# Exploring a minibinder for ribosomal protein bS6

The target is small ribosomal subunit protein bS6 from Buchnera aphidicola subsp. Acyrthosiphon pisum.

Target sequence: MRHYEIIFMVHPDQSDKIPLLIEKYKKIINDNNGIIHRLEDWGRRQLSYSINKLQKAHYILMNIEVFPKTITLLETDFRFNNIILRNMIMSVKKAIVELSPILKLKDDKKEKK

Starting minibinder sequence: SRRRRIERAARKVMRAHGLPSDESARAVRRVMRRMFRTLTPKILEILFEPLPPEERALLMEERRRQ

Predicted complex (target, then binder):
Amino acid sequence: MRHYEIIFMVHPDQSDKIPLLIEKYKKIINDNNGIIHRLEDWGRRQLSYSINKLQKAHYILMNIEVFPKTITLLETDFRFNNIILRNMIMSVKKAIVELSPILKLKDDKKEKK
Amino acid sequence: SRRRRIERAARKVMRAHGLPSDESARAVRRVMRRMFRTLTPKILEILFEPLPPEERALLMEERRRQ
Repeated sequence: MRHYEIIFMVHPDQSDKIPLLIEKYKKIINDNNGIIHRLEDWGRRQLSYSINKLQKAHYILMNIEVFPKTITLLETDFRFNNIILRNMIMSVKKAIVELSPILKLKDDKKEKK
Repeated sequence: SRRRRIERAARKVMRAHGLPSDESARAVRRVMRRMFRTLTPKILEILFEPLPPEERALLMEERRRQ
């Protein structure tokens, strides 16, 4: 198996469908004997450039260990899924489990406390 | 100097993404090192897009030197 880092960007109006998308991708990975090492929901983020004239997207980061054929399955779904604006899949040398600094402060405002 | 330019660019990235950007220089370097360690170059390019091109290139060069 090989290690990959994936980021995909979801239309900001479709944030409520993200739990279903994540479960779909977990199933694809698990059914093909893969492992998810890191999953970060970065929330909606404002872009300095536009994607299809949108000012925001909902970002999801994944680090997975899968066979290359599983990557093909994921790429196919990203390409044909209307709510996914952009995706990037990168090979990495090792499992990355350490949380990124971005996740630490993904809330737009402090909660009570 | 190059170090001060890197620090300034790093603080801009941190501010753009809601991270505490007015910390000490050592704290800023620690966050940037963690970014370089936990994210691929292509994802870093996405996060650095708010910066002017020369500052993006500076941070990407610093990542390569790590």

Every structure and every effect on binding described here is a computer prediction, not a measurement.

## Trial 1: Arg34→Met

Arg34, in the binder's second helix, forms a salt bridge with target Glu98, hydrogen-bonds to the backbone of Leu99 and rests against Pro101. What happens when it becomes methionine?

Result: The change is expected to hurt, so the starting design remains the parent sequence. Met34 touches target Pro101 and Lys104, while binder Val31 trades its contact with Pro101 for one with Leu105. Methionine mimics the greasy stem of arginine but lacks its charged tip, and losing the salt bridge and hydrogen bond is the likely cost.

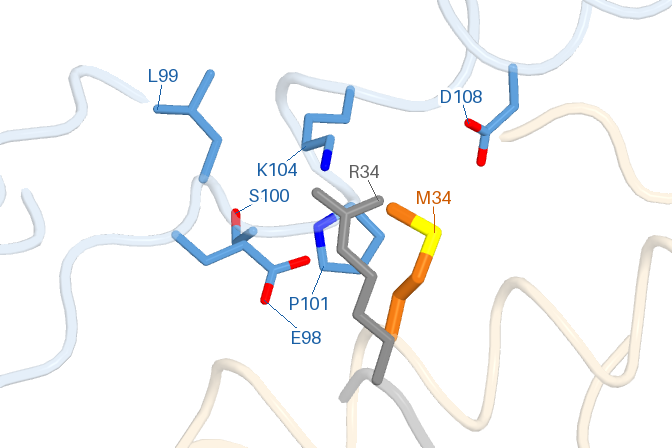
Arg34→Met near target Glu98, Leu99, Pro101 and Lys104, with the old side chain gray, the new one orange and the target's residues blue. Here and below, any dashes link polar atoms that lie close in one sampled model; only those that persist from model to model count as bonds in the text.

## Trial 2: Leu39→Tyr

Leu39 lies in the loop between the binder's second and third helices, against target Trp42 and Ser100. How does tyrosine fare here?

Result: It is far inferior by the score and is dropped. No reliable bound arrangement is predicted, so its contacts are unknown. A rigid ring with a polar hydroxyl may be a poor match for the space leucine occupies.

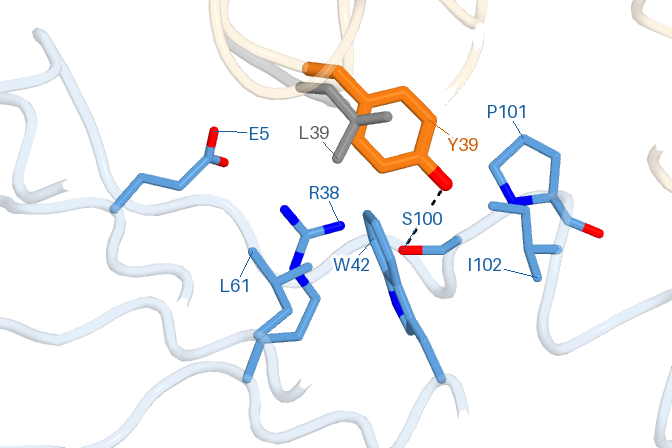
Leu39→Tyr, with target Trp42, Leu61 and Ser100.

## Trial 3: Met35→Leu/Glu49→Asp

Binder Met35, in the second helix, leans on target Pro101, and binder Glu49, in the third, just grazes target Ser48. What comes of shortening both, to leucine and aspartate?

Result: The pair is expected to make little difference and is not kept. Leu35 touches target Pro101 and Ile102. Asp49 hydrogen-bonds to target Ser48 and lies against both it and Tyr49. These added contacts bring no evident gain.

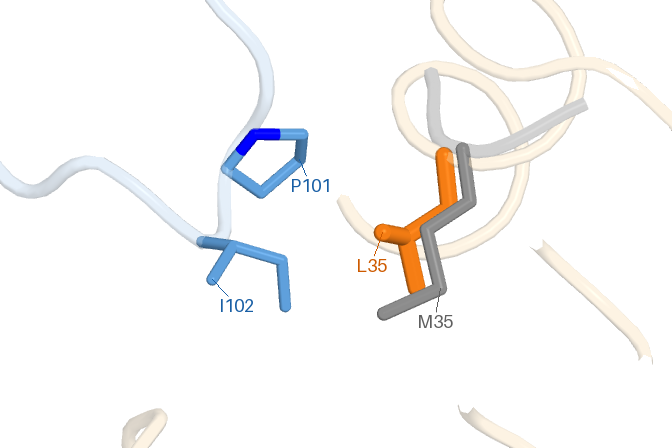
Met35→Leu beside target Pro101 and Ile102.

## Trial 4: Met35→Leu

What does leucine do when it alone replaces binder Met35, the neighbor of target Pro101?

Result: The design is again about level with the parent sequence, which stays as it is. Leu35 reaches target Pro101 and Ile102, and binder His17 gains a backbone hydrogen bond with target Arg45. Either hydrophobic side chain seems able to cover the proline. Comparison with trial 3 suggests that Glu49→Asp is roughly neutral too.

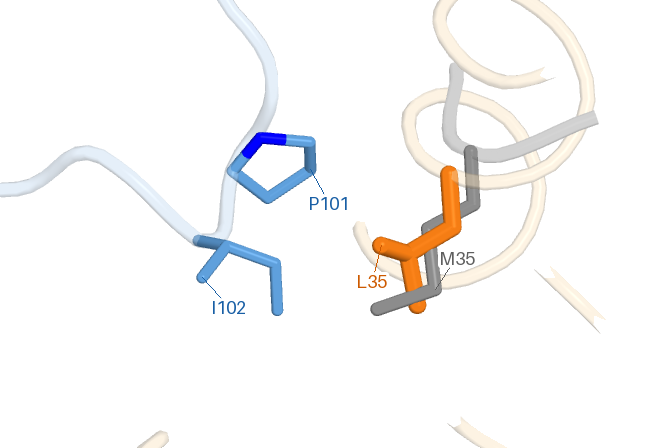
Met35→Leu as a single change, with target Pro101 and Ile102.

## Trial 5: Met35→Asp

What if binder Met35, on target Pro101, gives way to a short, negatively charged aspartate?

Result: This is expected to hurt greatly, and methionine stays. The binder can no longer be placed with confidence. Since leucine is tolerated, the position probably needs a nonpolar side chain. A carboxylate is costly to strip of water against a proline ring and might also repel target Glu98.

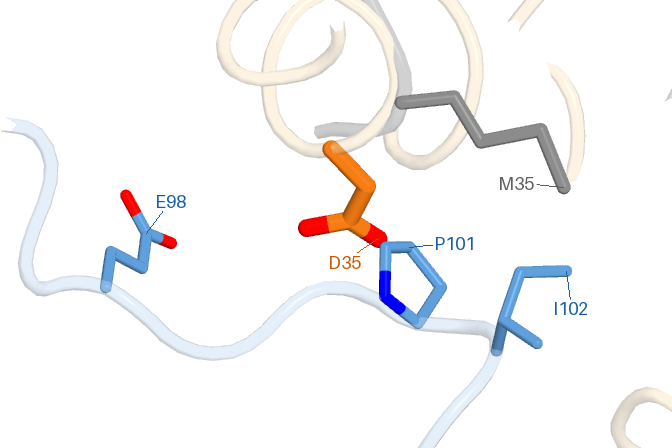
Met35→Asp laid onto the parent sequence's pose, near target Glu98, Pro101 and Ile102.

## Trial 6: Glu49→Asn

Binder Glu49 makes only glancing contact with target Ser48. How does a neutral asparagine compare?

Result: Asparagine is superior by the score and enters the parent sequence. Asn49 merely brushes target Ser48 and Tyr49, so the contacts do not explain the gain. With aspartate apparently neutral, removing the negative charge may matter more than shortening the side chain.

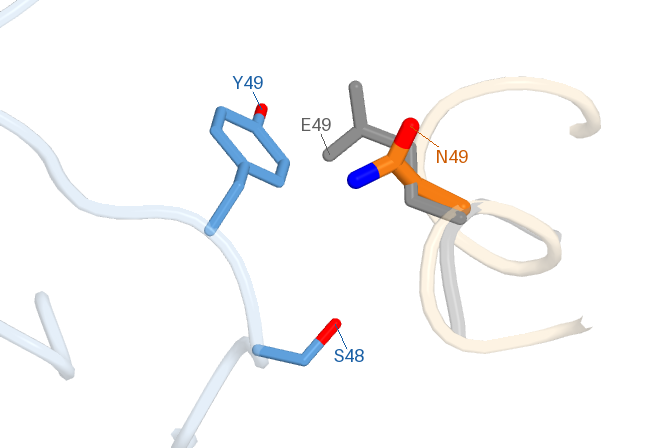
Glu49→Asn next to target Ser48 and Tyr49.

## Trial 7: Arg34→Met

Binder Arg34 still pairs with target Glu98, bonds to the Leu99 backbone and touches Pro101. How does methionine do now that the binder carries Asn49?

Result: Once more it is inferior by the score, and arginine is retained. Met34 meets target Pro101 and Lys104 without either polar link. The same outcome in both backgrounds supports the idea that arginine's charged tip is useful here.

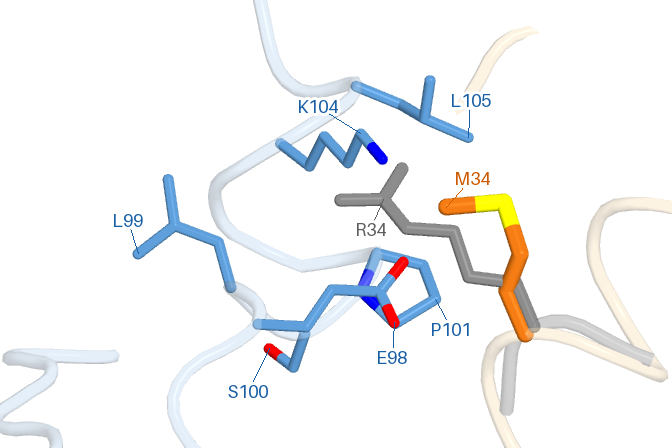
Arg34→Met, with target Glu98, Leu99, Pro101 and Lys104.

## Trial 8: Leu39→Met

The binder's loop residue Leu39 sits against target Trp42 and Ser100. What is the effect of methionine, similar in size but unbranched?

Result: The change is expected to hurt badly and is discarded. Met39 keeps target Trp42 but touches Ile102 in place of Ser100. Being hydrophobic is apparently not enough, and the site may favor a compact, branched shape over a long, flexible one.

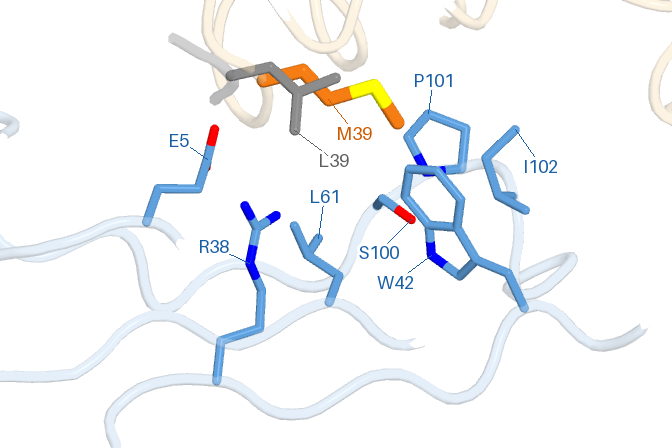
Leu39→Met among target Trp42, Ser100 and Ile102.

## Trial 9: Thr38→Gly

Binder Thr38 ends the second helix, making a backbone hydrogen bond with target Arg38 and touching Glu98 and Ser100. What follows when glycine removes its side chain?

Result: The variant is far inferior by the score and is set aside. Its position on the target is uncertain. Glycine probably gives up threonine's packing and loosens the end of the helix, just where the binder's backbone meets the target.

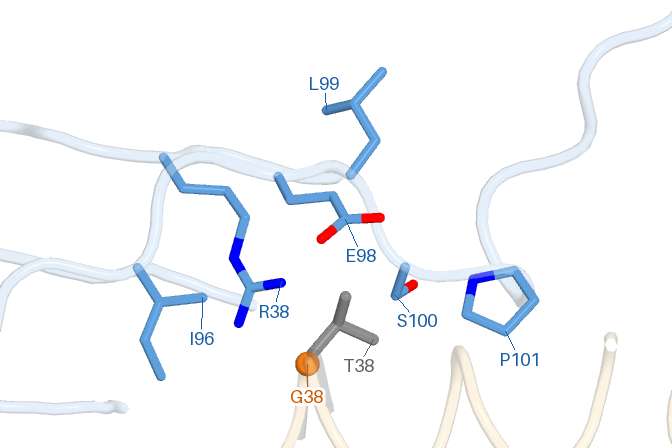
Thr38→Gly laid onto the parent sequence's pose, with target Arg38, Glu98 and Ser100.

## Trial 10: Arg34→Met/Thr38→Gln

Binder Arg34 engages target Glu98, Leu99 and Pro101, while binder Thr38 meets target Arg38, Glu98 and Ser100. How do methionine and glutamine perform in their places?

Result: Together they are expected to hurt severely, and neither is kept. The prediction settles on no dependable pose. Arg34→Met is already unfavorable alone, so the larger drop suggests that glutamine adds a penalty, perhaps because it is too long for threonine's niche.

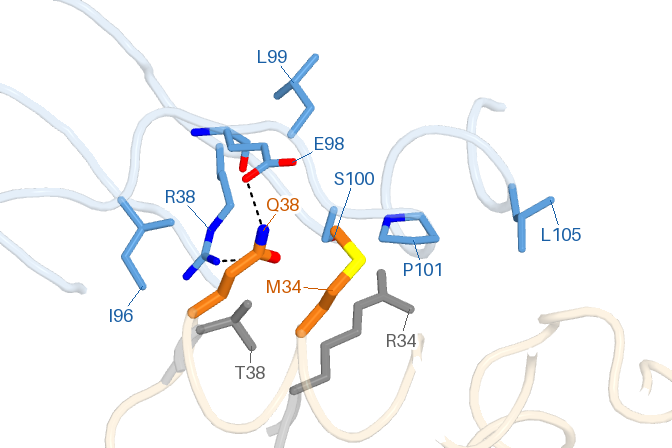
Arg34→Met/Thr38→Gln near target Arg38, Glu98, Ser100 and Pro101.

## Trial 11: Ile43→Leu

Ile43, in the binder's third helix, rests on the target's strands at Glu5, Ile7, Trp42 and Met90. What happens with its isomer, leucine?

Result: By the score, leucine is far inferior, so the parent sequence stands. Leu43 retains target Glu5 and Ile7 but loses Trp42 and Met90. Moving the branch one carbon farther from the backbone seems to spoil the fit to this hydrophobic patch.

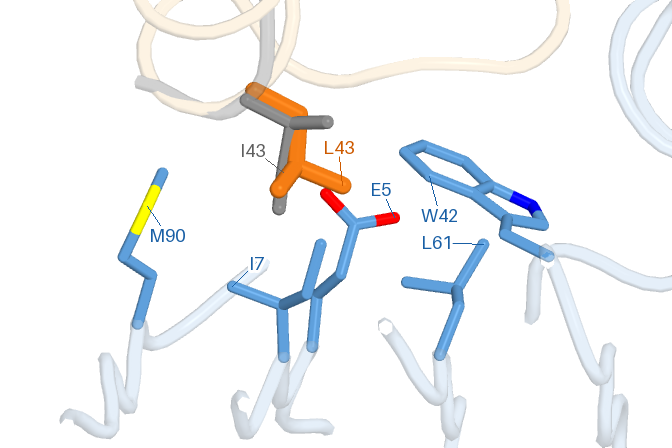
Ile43→Leu, with target Glu5, Ile7, Trp42 and Met90.

## Trial 12: Val31→Thr/Ile43→Val

Binder Val31, in the second helix, touches target Pro101, and binder Ile43 covers target Glu5, Ile7, Trp42 and Met90. What do threonine at the first position and valine at the second produce?

Result: The pair is expected to help, and both changes join the parent sequence. Thr31 stays on target Pro101. Val43 keeps Ile7, Trp42 and Met90 while leaving Glu5, and binder Ile46 gains contact with target Ile7. Valine preserves the branch near the backbone that leucine lacks, and its smaller size may let the helix settle better. Neither change is tried alone, so the credit cannot be assigned.

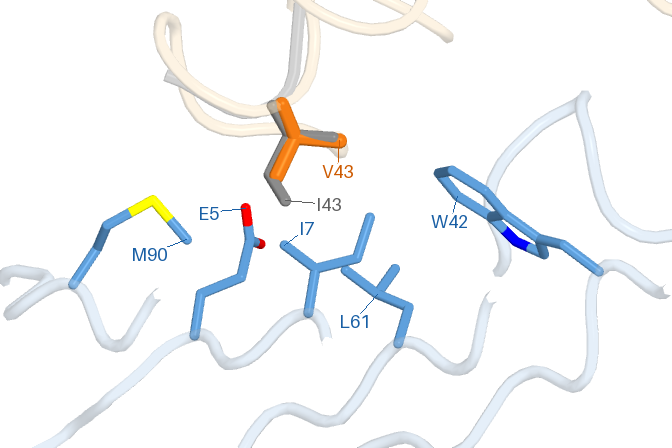
Ile43→Val over target Ile7, Trp42, Leu61 and Met90.

## Trial 13: Arg37→Tyr/Asn49→Glu

Binder Arg37, in the second helix, forms a salt bridge with target Glu98, and binder Asn49 now touches and hydrogen-bonds to target Ser48. What if the first becomes tyrosine and the second returns to glutamate?

Result: This combination is far inferior by the score and is not adopted. Tyr37 lies against target Glu98 without pairing charges. Glu49 loses Ser48 but touches target Tyr49 and forms a salt bridge with Arg86, while binder Val43 picks up target Glu5. Both the lost Glu98 bridge and the reversal of trial 6 may contribute, and the new bridge evidently does not compensate.

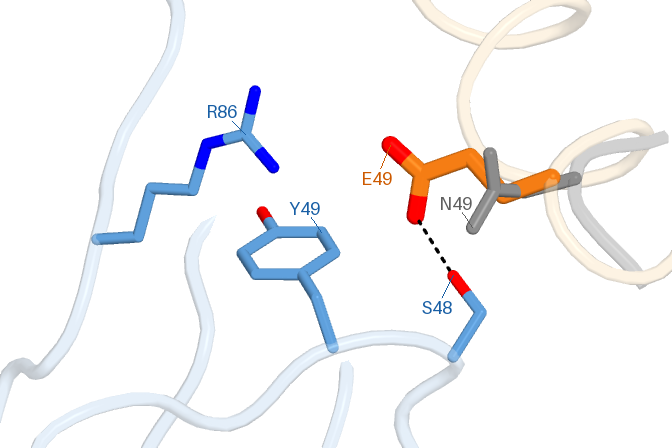
Asn49→Glu, with target Ser48, Tyr49 and Arg86.

## Trial 14: Leu19→Pro

Leu19, in the loop after the binder's first helix, contacts target Pro101 and Ile102. How does proline serve in this loop?

Result: It is expected to hurt a great deal, and leucine remains. No trustworthy pose emerges. Proline has less reach, restricts the backbone and lacks an amide hydrogen, so it could both remove hydrophobic contact and distort the loop.

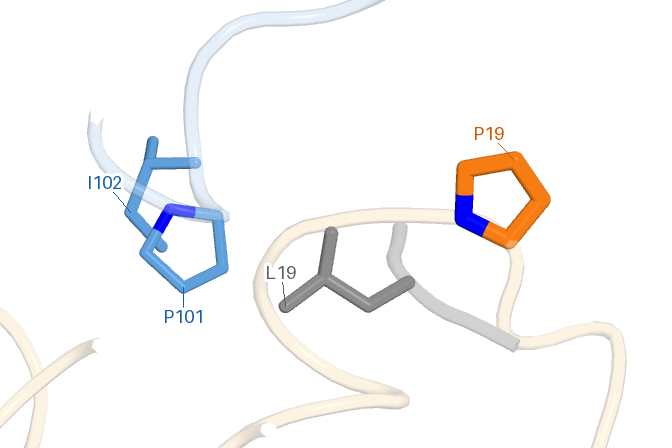
Leu19→Pro laid onto the parent sequence's pose, beside target Pro101 and Ile102.

## Trial 15: Leu39→Phe

Binder Leu39 continues to lie against target Trp42 and Ser100. What does phenylalanine, an aromatic ring with no hydroxyl, do there?

Result: The design is far inferior by the score and goes no further. As with tyrosine, the binder's placement is unreliable. This points to the ring's bulk or flat shape, more than tyrosine's hydroxyl, as the likely problem.

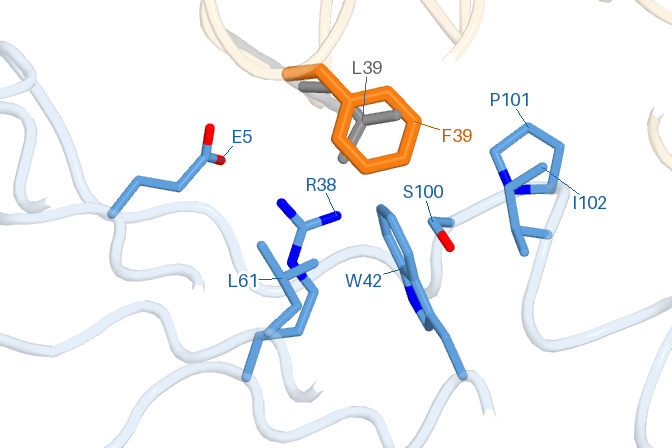
Leu39→Phe near target Trp42, Leu61 and Ser100.

## Trial 16: Thr40→His

The binder's loop residue Thr40 touches target Glu5 and hydrogen-bonds to it through both backbone and side chain. How does histidine compare?

Result: Histidine is expected to help and is carried into the parent sequence. His40 keeps the backbone bond and the contact with Glu5, gives up the side-chain bond, and reaches target Met90. Its broad ring may cover this part of the strands well enough to outweigh the lost bond.

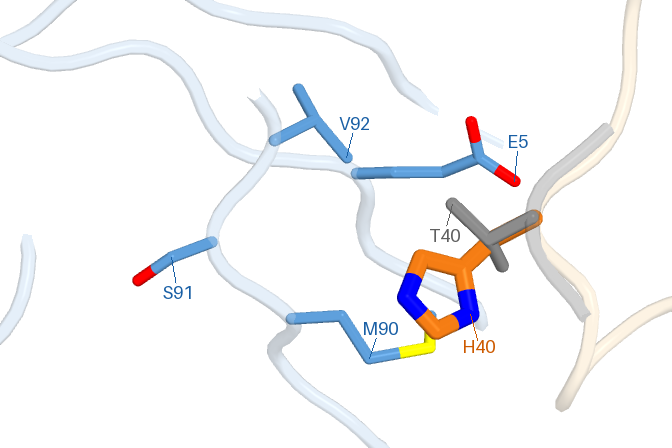
Thr40→His, with target Glu5, Met90 and Val92.

## Trial 17: Thr38→Gly

Binder Thr38 retains its backbone bond with target Arg38 and its contacts with Glu98 and Ser100. What does glycine do with Thr31, His40 and Val43 now in the binder?

Result: The change is again expected to hurt greatly, and threonine stays. Gly38 holds the backbone bond but loses the other contacts, the binder shifts, and its Leu39 parts from target Ser100. Threonine's side chain appears to help seat the neighboring loop.

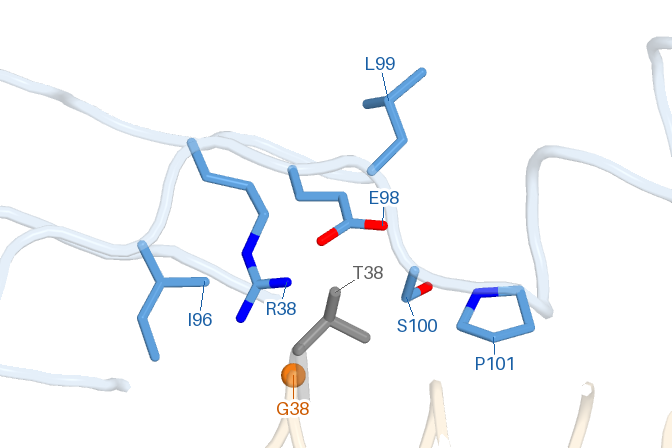
Thr38→Gly near target Arg38, Glu98 and Ser100.

## Trial 18: Leu39→Ile

What happens when binder Leu39, against target Trp42 and Ser100, is exchanged for isoleucine?

Result: The two are about equal by the score, and the parent sequence keeps leucine. Ile39 touches the same target residues, though binder Ile46 loses target Ile7. Set beside methionine and the aromatics, this suggests that the site needs a branched aliphatic side chain of this size, with some freedom in where it branches.

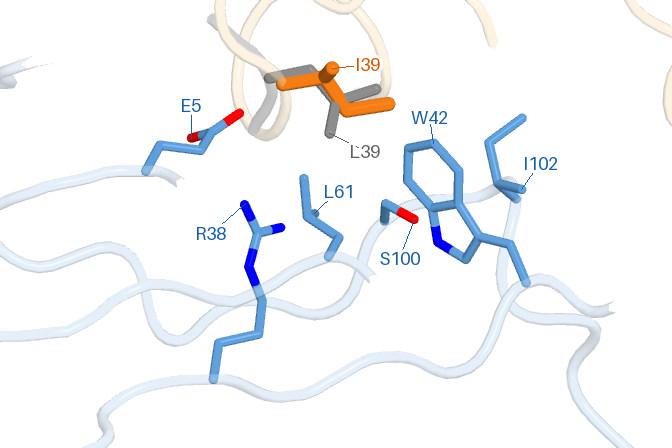
Leu39→Ile beside target Trp42 and Ser100.

## Trial 19: His40→Ser

Binder His40 makes a backbone hydrogen bond with target Glu5 and lies against Glu5 and Met90. What is the effect of a small serine?

Result: Serine is inferior by the score, so histidine is retained. Ser40 keeps the backbone bond and the Met90 contact and adds a side-chain bond to Glu5, but no longer packs against it. Binder Pro41 gains target Met90, while binder Val43 exchanges Met90 for Glu5. As with threonine, a hydroxyl's hydrogen bond seems to be worth less here than histidine's larger surface.

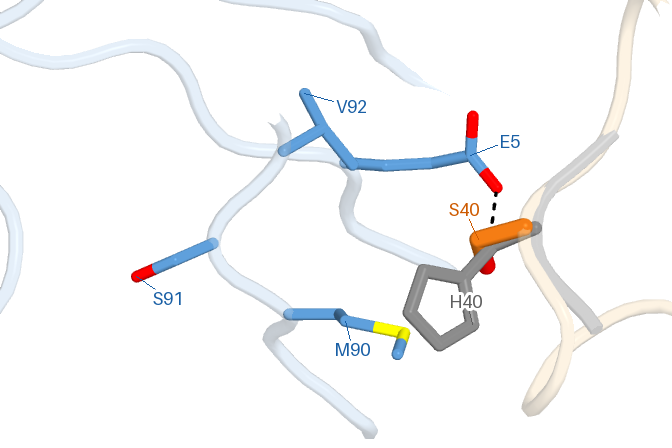
His40→Ser, with target Glu5, Met90 and Val92.

## Which design is best overall?

The design from trial 16 is best, carrying Val31→Thr/Thr40→His/Ile43→Val/Glu49→Asn. It is far superior to the start by the score, and its interface is predicted with confidence.

Final sequence: SRRRRIERAARKVMRAHGLPSDESARAVRRTMRRMFRTLHPKVLEILFNPLPPEERALLMEERRRQ

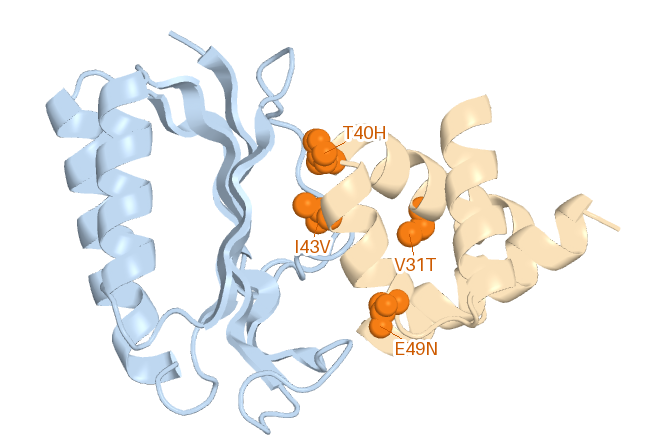
The whole final complex, with the target pale blue, the binder pale orange and the side chains that differ from the start as orange spheres.

## What does this target want from a binder?

On the target's strands, the predictions favor closely fitted, branched hydrophobic side chains. Binder position 39 takes leucine or isoleucine against target Trp42, and position 43 takes valine or isoleucine against Ile7, Trp42 and Met90. Binder Ile46 and Leu47, neither of them varied, extend this patch. At position 40, histidine is preferred to threonine or serine over target Glu5 and Met90.

Along the target loop from Glu98 to Ile102, they favor positive charge beside nonpolar cover. Binder Arg34 and Arg37 pair with Glu98, though only Arg34 is tested alone. Binder Leu19 and methionine or leucine at 35 cover target Pro101, and Thr38 appears to steady the pose. At the edge, near target Ser48, neutral asparagine is favored at binder position 49.

The predictions argue against aromatics or methionine at binder position 39, leucine at 43, glycine and probably glutamine at 38, aspartate at 35, methionine at 34 and proline at 19. Throughout, they favor a suitable shape and charge over simply adding contacts.